The target is an IS200/IS605 family transposase, possibly just one domain of it.

Target sequence: TMFYNIKLSILFCVNNLVGAIKADLETFIREIADKMEAKIESLEIQPDHIHLLVSAPPRYSPANLINAFKGATSKRLRNKYPYLKSLPSMWTKTYYVGTAGNVSAEVIKRYIEECQG

Starting minibinder: MIKRKSREFVFKPKNQKQTHEIINSLMELYEKYRDIIGANIYWFVTDKRVRIIVEADEELIEEFFKKMKKLTRKILSQ

A model of the two together, with the target as the first chain:
Amino acid sequence: TMFYNIKLSILFCVNNLVGAIKADLETFIREIADKMEAKIESLEIQPDHIHLLVSAPPRYSPANLINAFKGATSKRLRNKYPYLKSLPSMWTKTYYVGTAGNVSAEVIKRYIEECQG
Amino acid sequence: MIKRKSREFVFKPKNQKQTHEIINSLMELYEKYRDIIGANIYWFVTDKRVRIIVEADEELIEEFFKKMKKLTRKILSQ
């Protein structure tokens, strides 16, 4: 096919993806995906991380997608919420990528914590 | 009865380019075999290492895993 499905999870450096920041983040993610010609099949925003199921063109690797989402959302969130500029980074360096399928949030957190430890 | 197995390996890439090459190559291998093996691949990437978990049918996972290791070794030797 012209598209492949992947599940992405990235961790926010602070535990505050709630309210207005959550709503803005969802908007930004959908706009970034549109620009890359990728489709968001599922988006879940938790206070300290997000999960995306993305259908993406093969020209973009999973790493390309992660970098695009992290970079653009960081820029836009810090522009709209200037207090976030005091953080050295909006997103941690870690991320999870999986092919298709359901993986619980608890499993993802465990593996990410093990990798950080 | 077909039994599902998982295998994992961890590597320490020299740089981000090497990480991208490994992920891209493994994704290409996955796409080639997904309809035959029914494999799932999970990547957990940190600033120090990449942990990869593969889950597939018992009869086929060893061949798939051998191909993945060969590709990874080739890339890491560069």
């Amino acid at each position: 096919t012209m598209f492949y499905n992947i599940k992405l999870s990235i961790l926010f450096c602070v535990n505050n993806l709630v309210g207005a920041i959550k709503a803005d983040l969802e908007t930004f993610i959908r706009e970034i995906a549109d620009k890359m010609e990728a489709k968001i099949e599922s988006l879940e925003i938790q206070p300290d991380h997000i999960h995306l199921l993305v259908s993406a063109p093969p020209r973009y690797s999973p790493a390309n997608l992660i970098n695009a989402f992290k970079g653009a959302t960081s820029k836009r969130l810090r522009n709209k919420y200037p207090y976030l500029k005091s953080l050295p980074s909006m997103w941690t360096k870690t991320y999870y990528v999986g092919t298709a399928g359901n993986v619980s949030a608890e499993v993802i957190k465990r593996y990410i914590e093990e990798c950080q430890g | 009865m077909i039994k599902r197995k998982s295998r994992e390996f961890v590597f320490k890439p020299k740089n981000q380019k090497q990480t991208h090459e490994i992920i891209n190559s493994l994704m290409e291998l996955y796409e080639k075999y997904r309809d035959i093996i029914g494999a799932n691949i999970y990547w957990f990437v940190t600033d120090k290492r990449v942990r990869i978990i593969v889950e597939a049918d018992e009869e086929l996972i060893e061949e798939f895993f051998k191909k993945m290791k060969k590709l990874t070794r080739k890339i890491l030797s560069q």

All structures and binding effects here are computed, not measured, and may be mistaken.

## Candidate 1

Tyr30Lys with Ile53Val is predicted to weaken affinity for the target. The mutations put a positive charge in place of an aromatic ring on the binder's first helix and shorten a side chain on its third strand. Neither this candidate nor the starting design docks reliably, so contacts cannot explain the decline. The starting design stays.

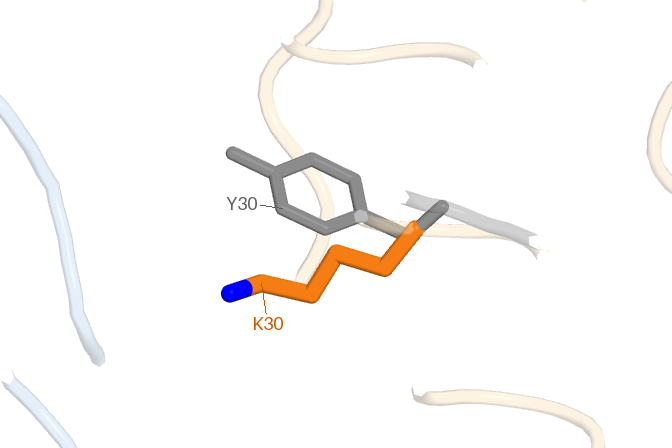
Tyr30Lys, with the old binder laid onto the new pose and no target residue near enough to draw; close-ups show old side chains in gray, new ones in orange and target residues in blue. Dashes in these pictures mark polar contacts in a single prediction; some don't hold up in repeat predictions, and the text doesn't count them.

## Candidate 2

The Asn40Lys, Ile41Tyr variant is expected to bind less tightly than the starting design. It adds a charge and a bulky ring side by side on the binder's second strand. Its placement on the target remains uncertain, and both mutations are dropped.

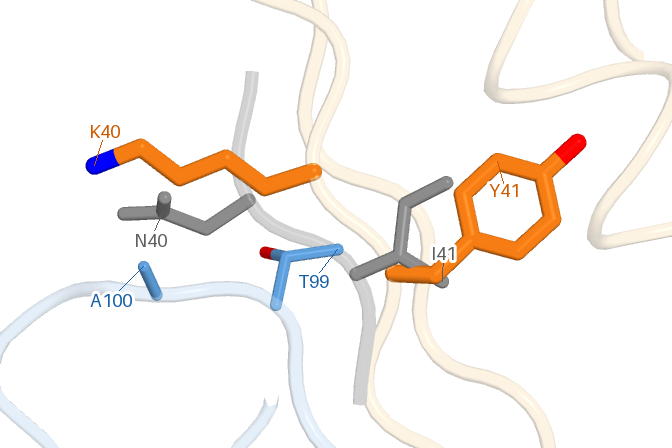
Asn40Lys and Ile41Tyr with target Thr99 and Ala100.

## Candidate 3

For this binder, Arg51Ala with Ile53Met is predicted to be binding-neutral. The third strand loses a long, charged side chain and trades a branched one for flexible methionine. Neither new residue keeps a consistent hold on the target, and the starting design is retained.

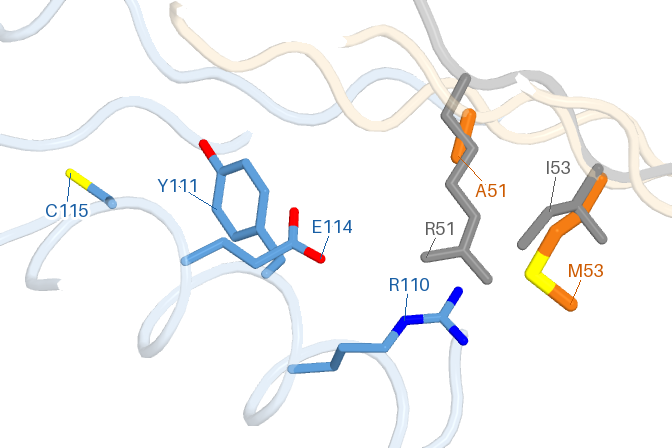
Arg51Ala and Ile53Met with target Arg110, Tyr111, Glu114 and Cys115.

## Candidate 4

In the Gln16His, Ala39Asn, Ile53Phe variant, modelled recognition of the target is poorer than in the starting design. Rings enter the first helix and third strand, and a loop gains a polar amide. With no dependable binding mode to inspect, the cause is unclear. None is kept.

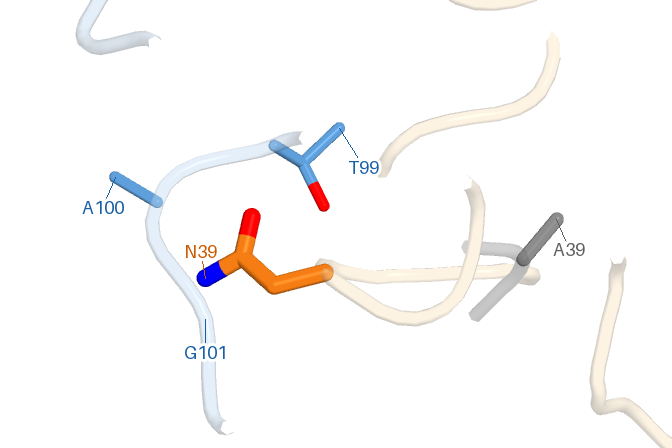
Ala39Asn with target Thr99, Ala100 and Gly101, the old binder laid onto the new pose.

## Candidate 5

Arg51Lys with Ile53Val is a probable wash for predicted binding. On the third strand, Lys51 keeps the positive charge and forms a salt bridge with the target's Glu114, while Val53 makes no lasting contact. That ion pair brings no net gain here, and the starting design stays.

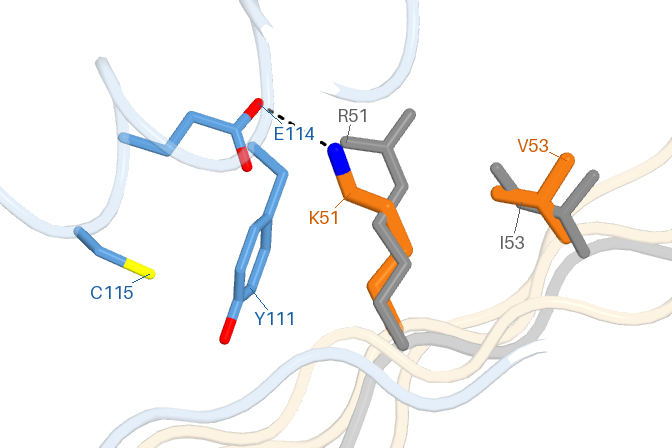
Arg51Lys and Ile53Val with target Tyr111, Glu114 and Cys115.

## Candidate 6

Arg34Glu, Phe44Ile and Arg51Asn together lower predicted affinity. They reverse a charge on the first helix, remove a ring from the second strand and neutralize a charge on the third. The docking is too uncertain to say which matters, and all are discarded.

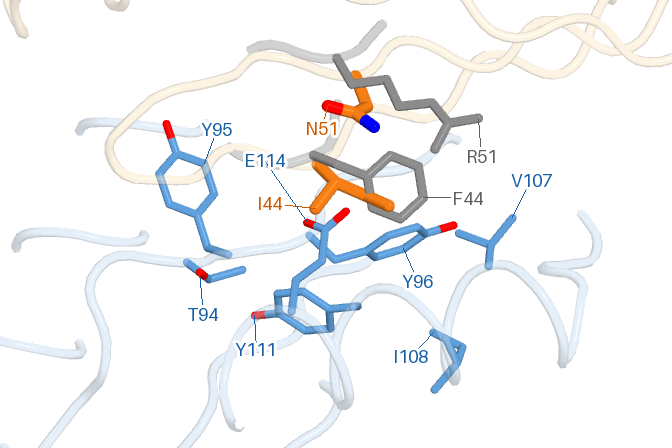
Phe44Ile and Arg51Asn with target Tyr95, Tyr96, Val107, Tyr111 and Glu114.

## Candidate 7

The Arg34Phe, Ile53His variant is computed to bind less tightly than the starting design. The first helix gains a hydrophobic ring and the third strand a polar one. The binder still finds no settled position, leaving the loss unexplained, and neither mutation carries forward.

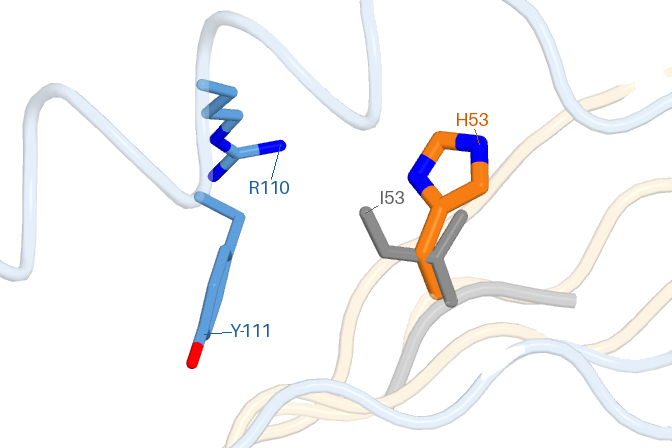
Ile53His with target Arg110 and Tyr111.

## Candidate 8

Tyr30Ala with Phe44Thr is predicted to hinder binding. Aromatic side chains on the first helix and second strand give way to small ones, leaving less surface to bury. No trustworthy complex is available to test that explanation. The starting design stays.

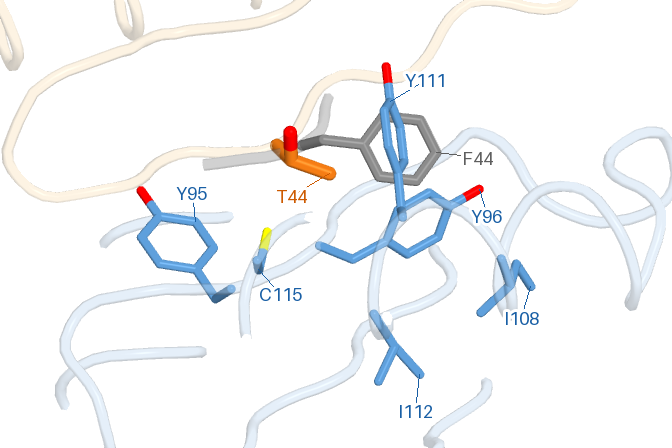
Phe44Thr with target Tyr95, Tyr96, Ile108, Tyr111 and Cys115.

## Candidate 9

In the Met27Phe, Arg51Thr, Ile53Thr variant, predicted recognition is greatly improved over the starting design. The binder now docks in a defined way, with Phe27 on its first helix nestled against the target's Tyr4, Pro62 and Thr99. A rigid ring plausibly fills this largely nonpolar patch better than flexible methionine.

The third-strand threonines make no consistent target contact, but they could act through the binder's fold, so Phe27 cannot take sole credit. This becomes the best design so far.

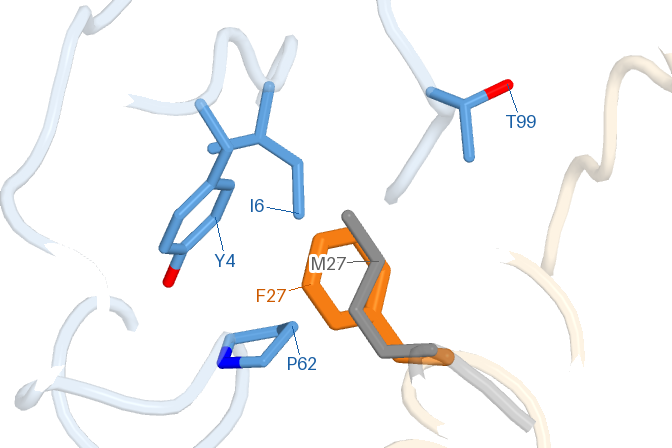
Met27Phe with target Tyr4, Ile6, Pro62 and Thr99.

## Candidate 10

His20Arg, Phe27Trp and Ala39Val are together a probable impairment to predicted binding. On the first helix, His20 rested against the target's Ala63 and hydrogen-bonded to its Tyr95, and Arg20 does neither. Trp27 keeps target Tyr4 and Pro62 but trades Thr99 for Ser61. In the loop, Val39 only grazes target Thr99, as alanine did.

Binder Ile23, Asn24 and Phe44 also lose contacts, suggesting a loosened fit that extends beyond the mutated sites. None of the mutations is kept.

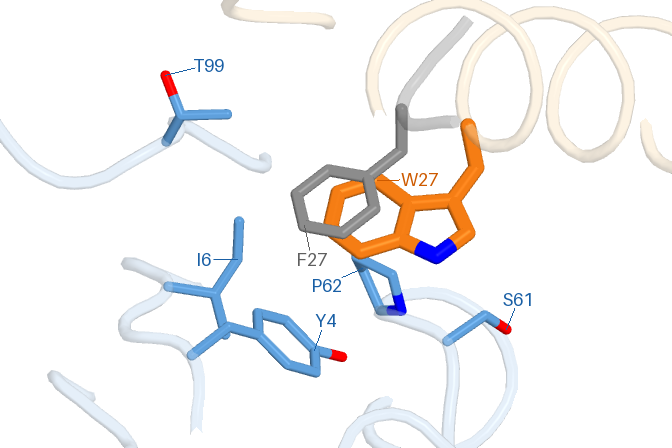
Phe27Trp with target Tyr4, Ile6, Ser61, Pro62 and Thr99.

## Candidate 11

Phe44Asn with Asp47Tyr sharply weakens predicted affinity. Phe44, on the second strand, lay against the target's Tyr96, Val107 and Tyr111, and the loop residue Asp47 touched its Lys93. With both replaced, reliable docking is lost. A small amide probably suits that hydrophobic surface poorly, though removing the acid beside a lysine may also matter. Both are dropped.

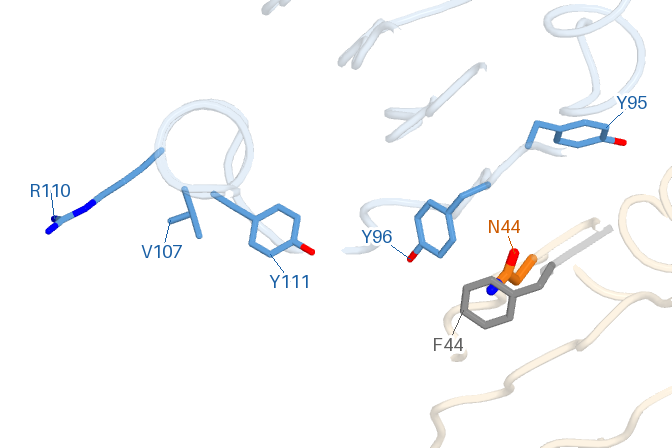
Phe44Asn with target Tyr95, Tyr96, Val107, Arg110 and Tyr111.

## Candidate 12

The Phe27Tyr, Val45Ala variant is expected to bind far less tightly than the best design so far. Tyr27 keeps only target Pro62, losing Tyr4 and Thr99, perhaps because its hydroxyl is awkward to bury there. On the second strand, Ala45 preserves valine's backbone hydrogen bond and contact with target Tyr95, though with less bulk. Binder Trp43 newly reaches target Thr99, but this does not make up the loss, and neither mutation is kept.

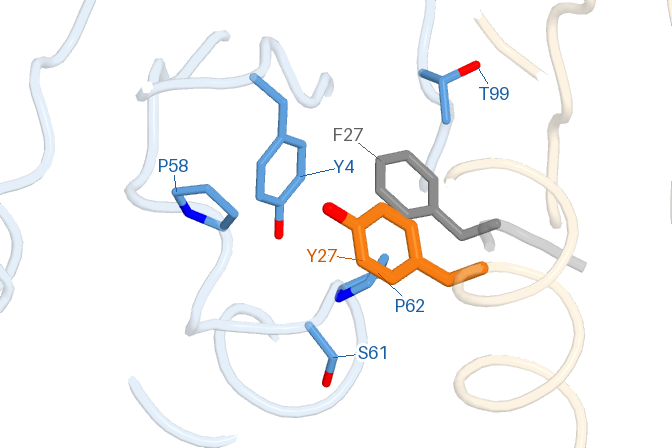
Phe27Tyr with target Tyr4, Pro58, Ser61, Pro62 and Thr99.

## Candidate 13

For this binder, Asn24Asp with Asn40Glu is predicted to help binding. On the first helix, Asp24 keeps asparagine's hydrogen bonds to the target's Ser61 and Ala63 backbone, and sits more snugly against both residues. A carboxylate is a good acceptor for hydroxyl and backbone NH groups, which may explain the fit. On the second strand, Asn40 only skimmed the target, whereas the longer Glu40 hydrogen-bonds to its Thr99 and Ala100 backbone.

Nearby contacts shift: binder Trp43 gains target Thr99, Phe44 trades Val107 for Glu114, Phe27 loses Tyr4, and Tyr42 loses Val103. Either mutation could drive the improvement, and both enter the best design so far.

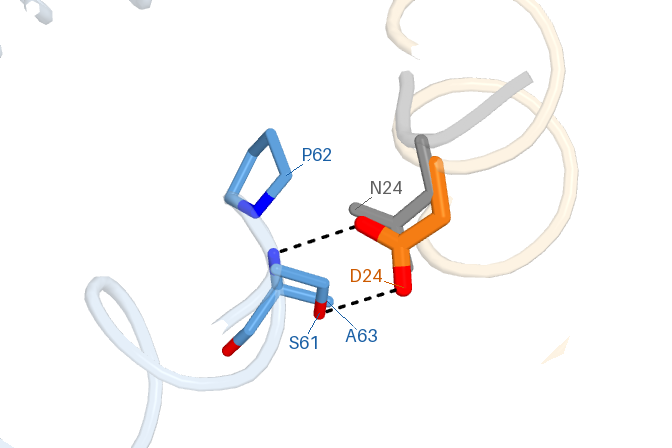
Asn24Asp with target Ser61, Pro62 and Ala63.

## Candidate 14

In the Phe27Gly, Phe44Tyr variant, computed recognition is far poorer than in the best design so far. Phe27 was touching the target's Ile6, Leu8, Pro62 and Thr99. Glycine gives all of that up and also tends to destabilize helices. Tyr44 keeps target Tyr96 but exchanges Tyr111 and Glu114 for Val107. The emptied patch is a likely cause, although the mutations are not tested separately. Both are discarded.

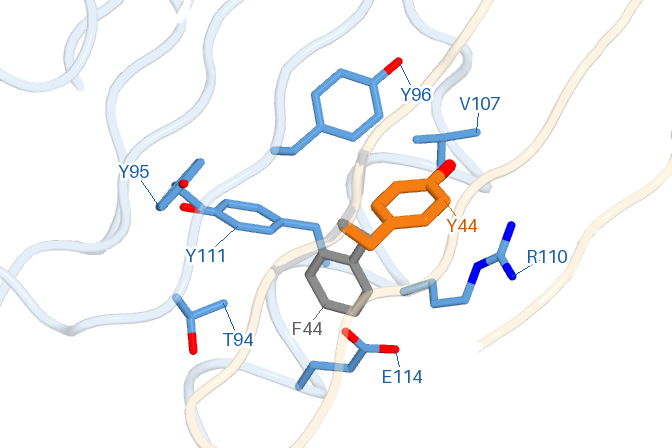
Phe44Tyr with target Tyr95, Tyr96, Val107, Tyr111 and Glu114.

## Candidate 15

Tyr42Arg with Val45Gln is a probable major impairment to predicted binding. On the second strand, Tyr42 covered the target's Tyr96, Gly98 and Ala100, while Arg42 reaches only Tyr96. Gln45 retains the backbone pairing and contact with target Tyr95 and even adds a hydrogen bond to it.

Meanwhile, binder Phe27 loses target Ile6, and Glu40 loses its bond to the Ala100 backbone. Long, flexible polar side chains may seat this strand less well than a ring and a valine. Neither is kept.

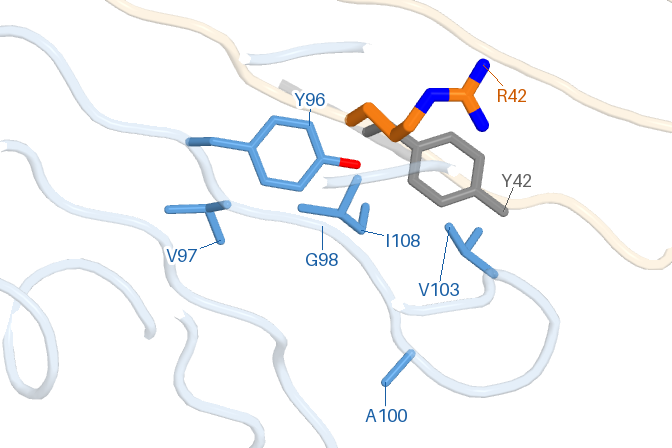
Tyr42Arg with target Tyr96, Gly98, Ala100 and Val103.

## Candidate 16

Phe27Trp with Trp43Met leaves predicted affinity about as it is. Trp27 keeps phenylalanine's contacts, adds target Ser61 and hydrogen-bonds to the target's Pro58 backbone. On the second strand, Met43 still pairs with target Val97 but no longer touches Thr99.

The first helix rearranges its grip: Tyr30 bonds to target Thr99, Glu31 meets Pro58 and Ile23 moves to Ala63, while His20 and Ile23 let go of Tyr95. Gains and losses appear to cancel, so tryptophan at 27 seems tolerable in this setting. The best design so far is unchanged.

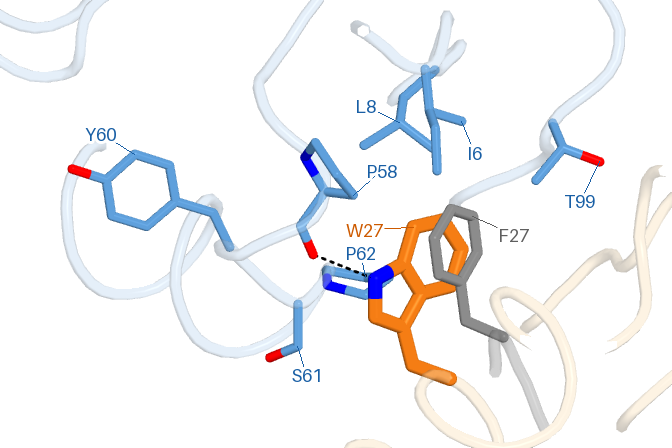
Phe27Trp with target Ile6, Leu8, Pro58, Ser61, Pro62 and Thr99.

## Candidate 17

The Tyr42His, Asp47Glu variant is predicted to bind more tightly than the best design so far. His42 gives up tyrosine's contacts with target Gly98 and Ala100, but stays against Tyr96, hydrogen-bonds to it and reaches Val103. In the loop, Glu47 forms a salt bridge with target Lys93, which aspartate merely touched. The extra methylene probably brings the charges within range.

Binder Phe27 regains target Tyr4 and Thr46 meets Cys115. Glu40 loses its bonds to target Thr99 and Ala100, suggesting that they are dispensable. Both mutations carry forward, their separate contributions unknown.

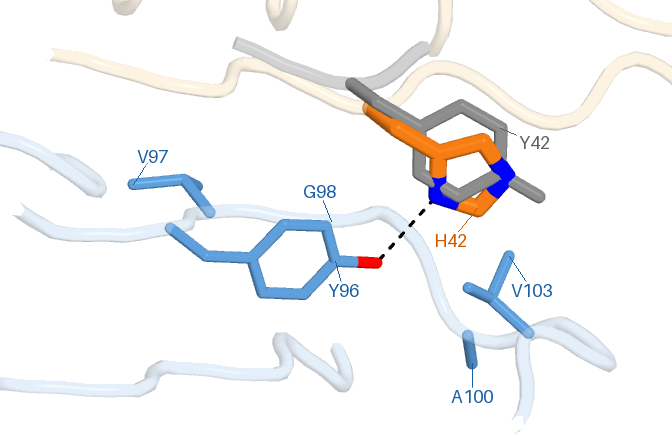
Tyr42His with target Tyr96, Val97, Gly98, Ala100 and Val103.

## Candidate 18

His20Phe with Ile41Tyr is predicted to hinder binding severely. His20 hydrogen-bonded to the target's Tyr95, which phenylalanine's side chain cannot do. Ile41 held target Thr99 through its backbone, and a bulky tyrosine might disturb that strand pairing. The candidate no longer docks convincingly, so these explanations remain guesses. Both mutations are dropped.

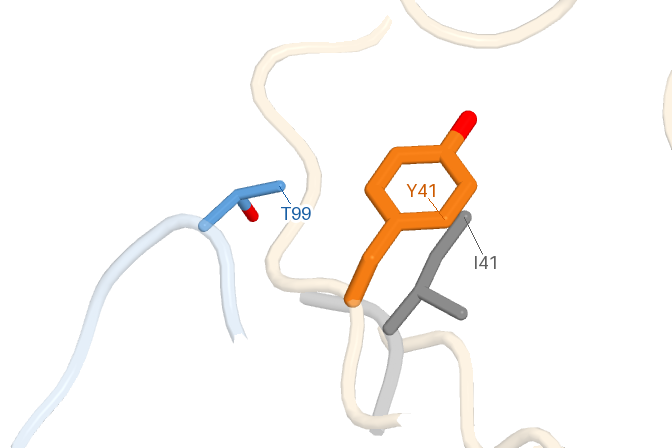
Ile41Tyr with target Thr99.

## The final design

Candidate 17 is the best overall, with a confidently modelled interface and far better predicted binding than the start. It carries Asn24Asp, Met27Phe, Asn40Glu, Tyr42His, Asp47Glu, Arg51Thr and Ile53Thr.

Final sequence: MIKRKSREFVFKPKNQKQTHEIIDSLFELYEKYRDIIGAEIHWFVTEKRVTITVEADEELIEEFFKKMKKLTRKILSQ

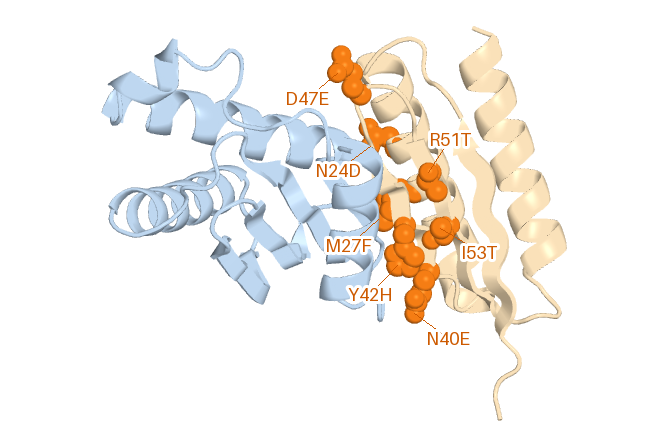
The whole final complex, with the target in pale blue, the binder in pale orange and side chains that differ from the start as orange spheres.

## What this target wants

The predictions favor a binder strand that extends the target's sheet, with the backbones of Ile41, Trp43 and Val45 pairing with target Thr99, Val97 and Tyr95. Along that strand they favor a compact hydrogen-bonding ring at 42 beside target Tyr96, and phenylalanine at 44 against Tyr96 and Tyr111. In the following loop, Thr46 touches target Cys115, and position 47 appears to suit an acid long enough to reach Lys93.

On the binder's first helix, they favor a hydrophobic ring at 27, with phenylalanine covering target Tyr4, Ile6, Pro62 and Thr99. Histidine at 20 bonds to target Tyr95, and a short acceptor such as aspartate at 24 engages Ser61 and the Ala63 backbone. Ile23 and Tyr30 add contact with target Tyr95 and Thr99, respectively.

The predictions disfavor designs with glycine or tyrosine at 27, replacements for His20 or Phe44, tyrosine at 41, arginine at 42, or alanine or glutamine at 45. Each was tried alongside other mutations, so these cautions are inferences. An added hydrogen bond or salt bridge does not ensure a predicted gain, and seems most useful when the strand pairing and aromatic contacts stay intact.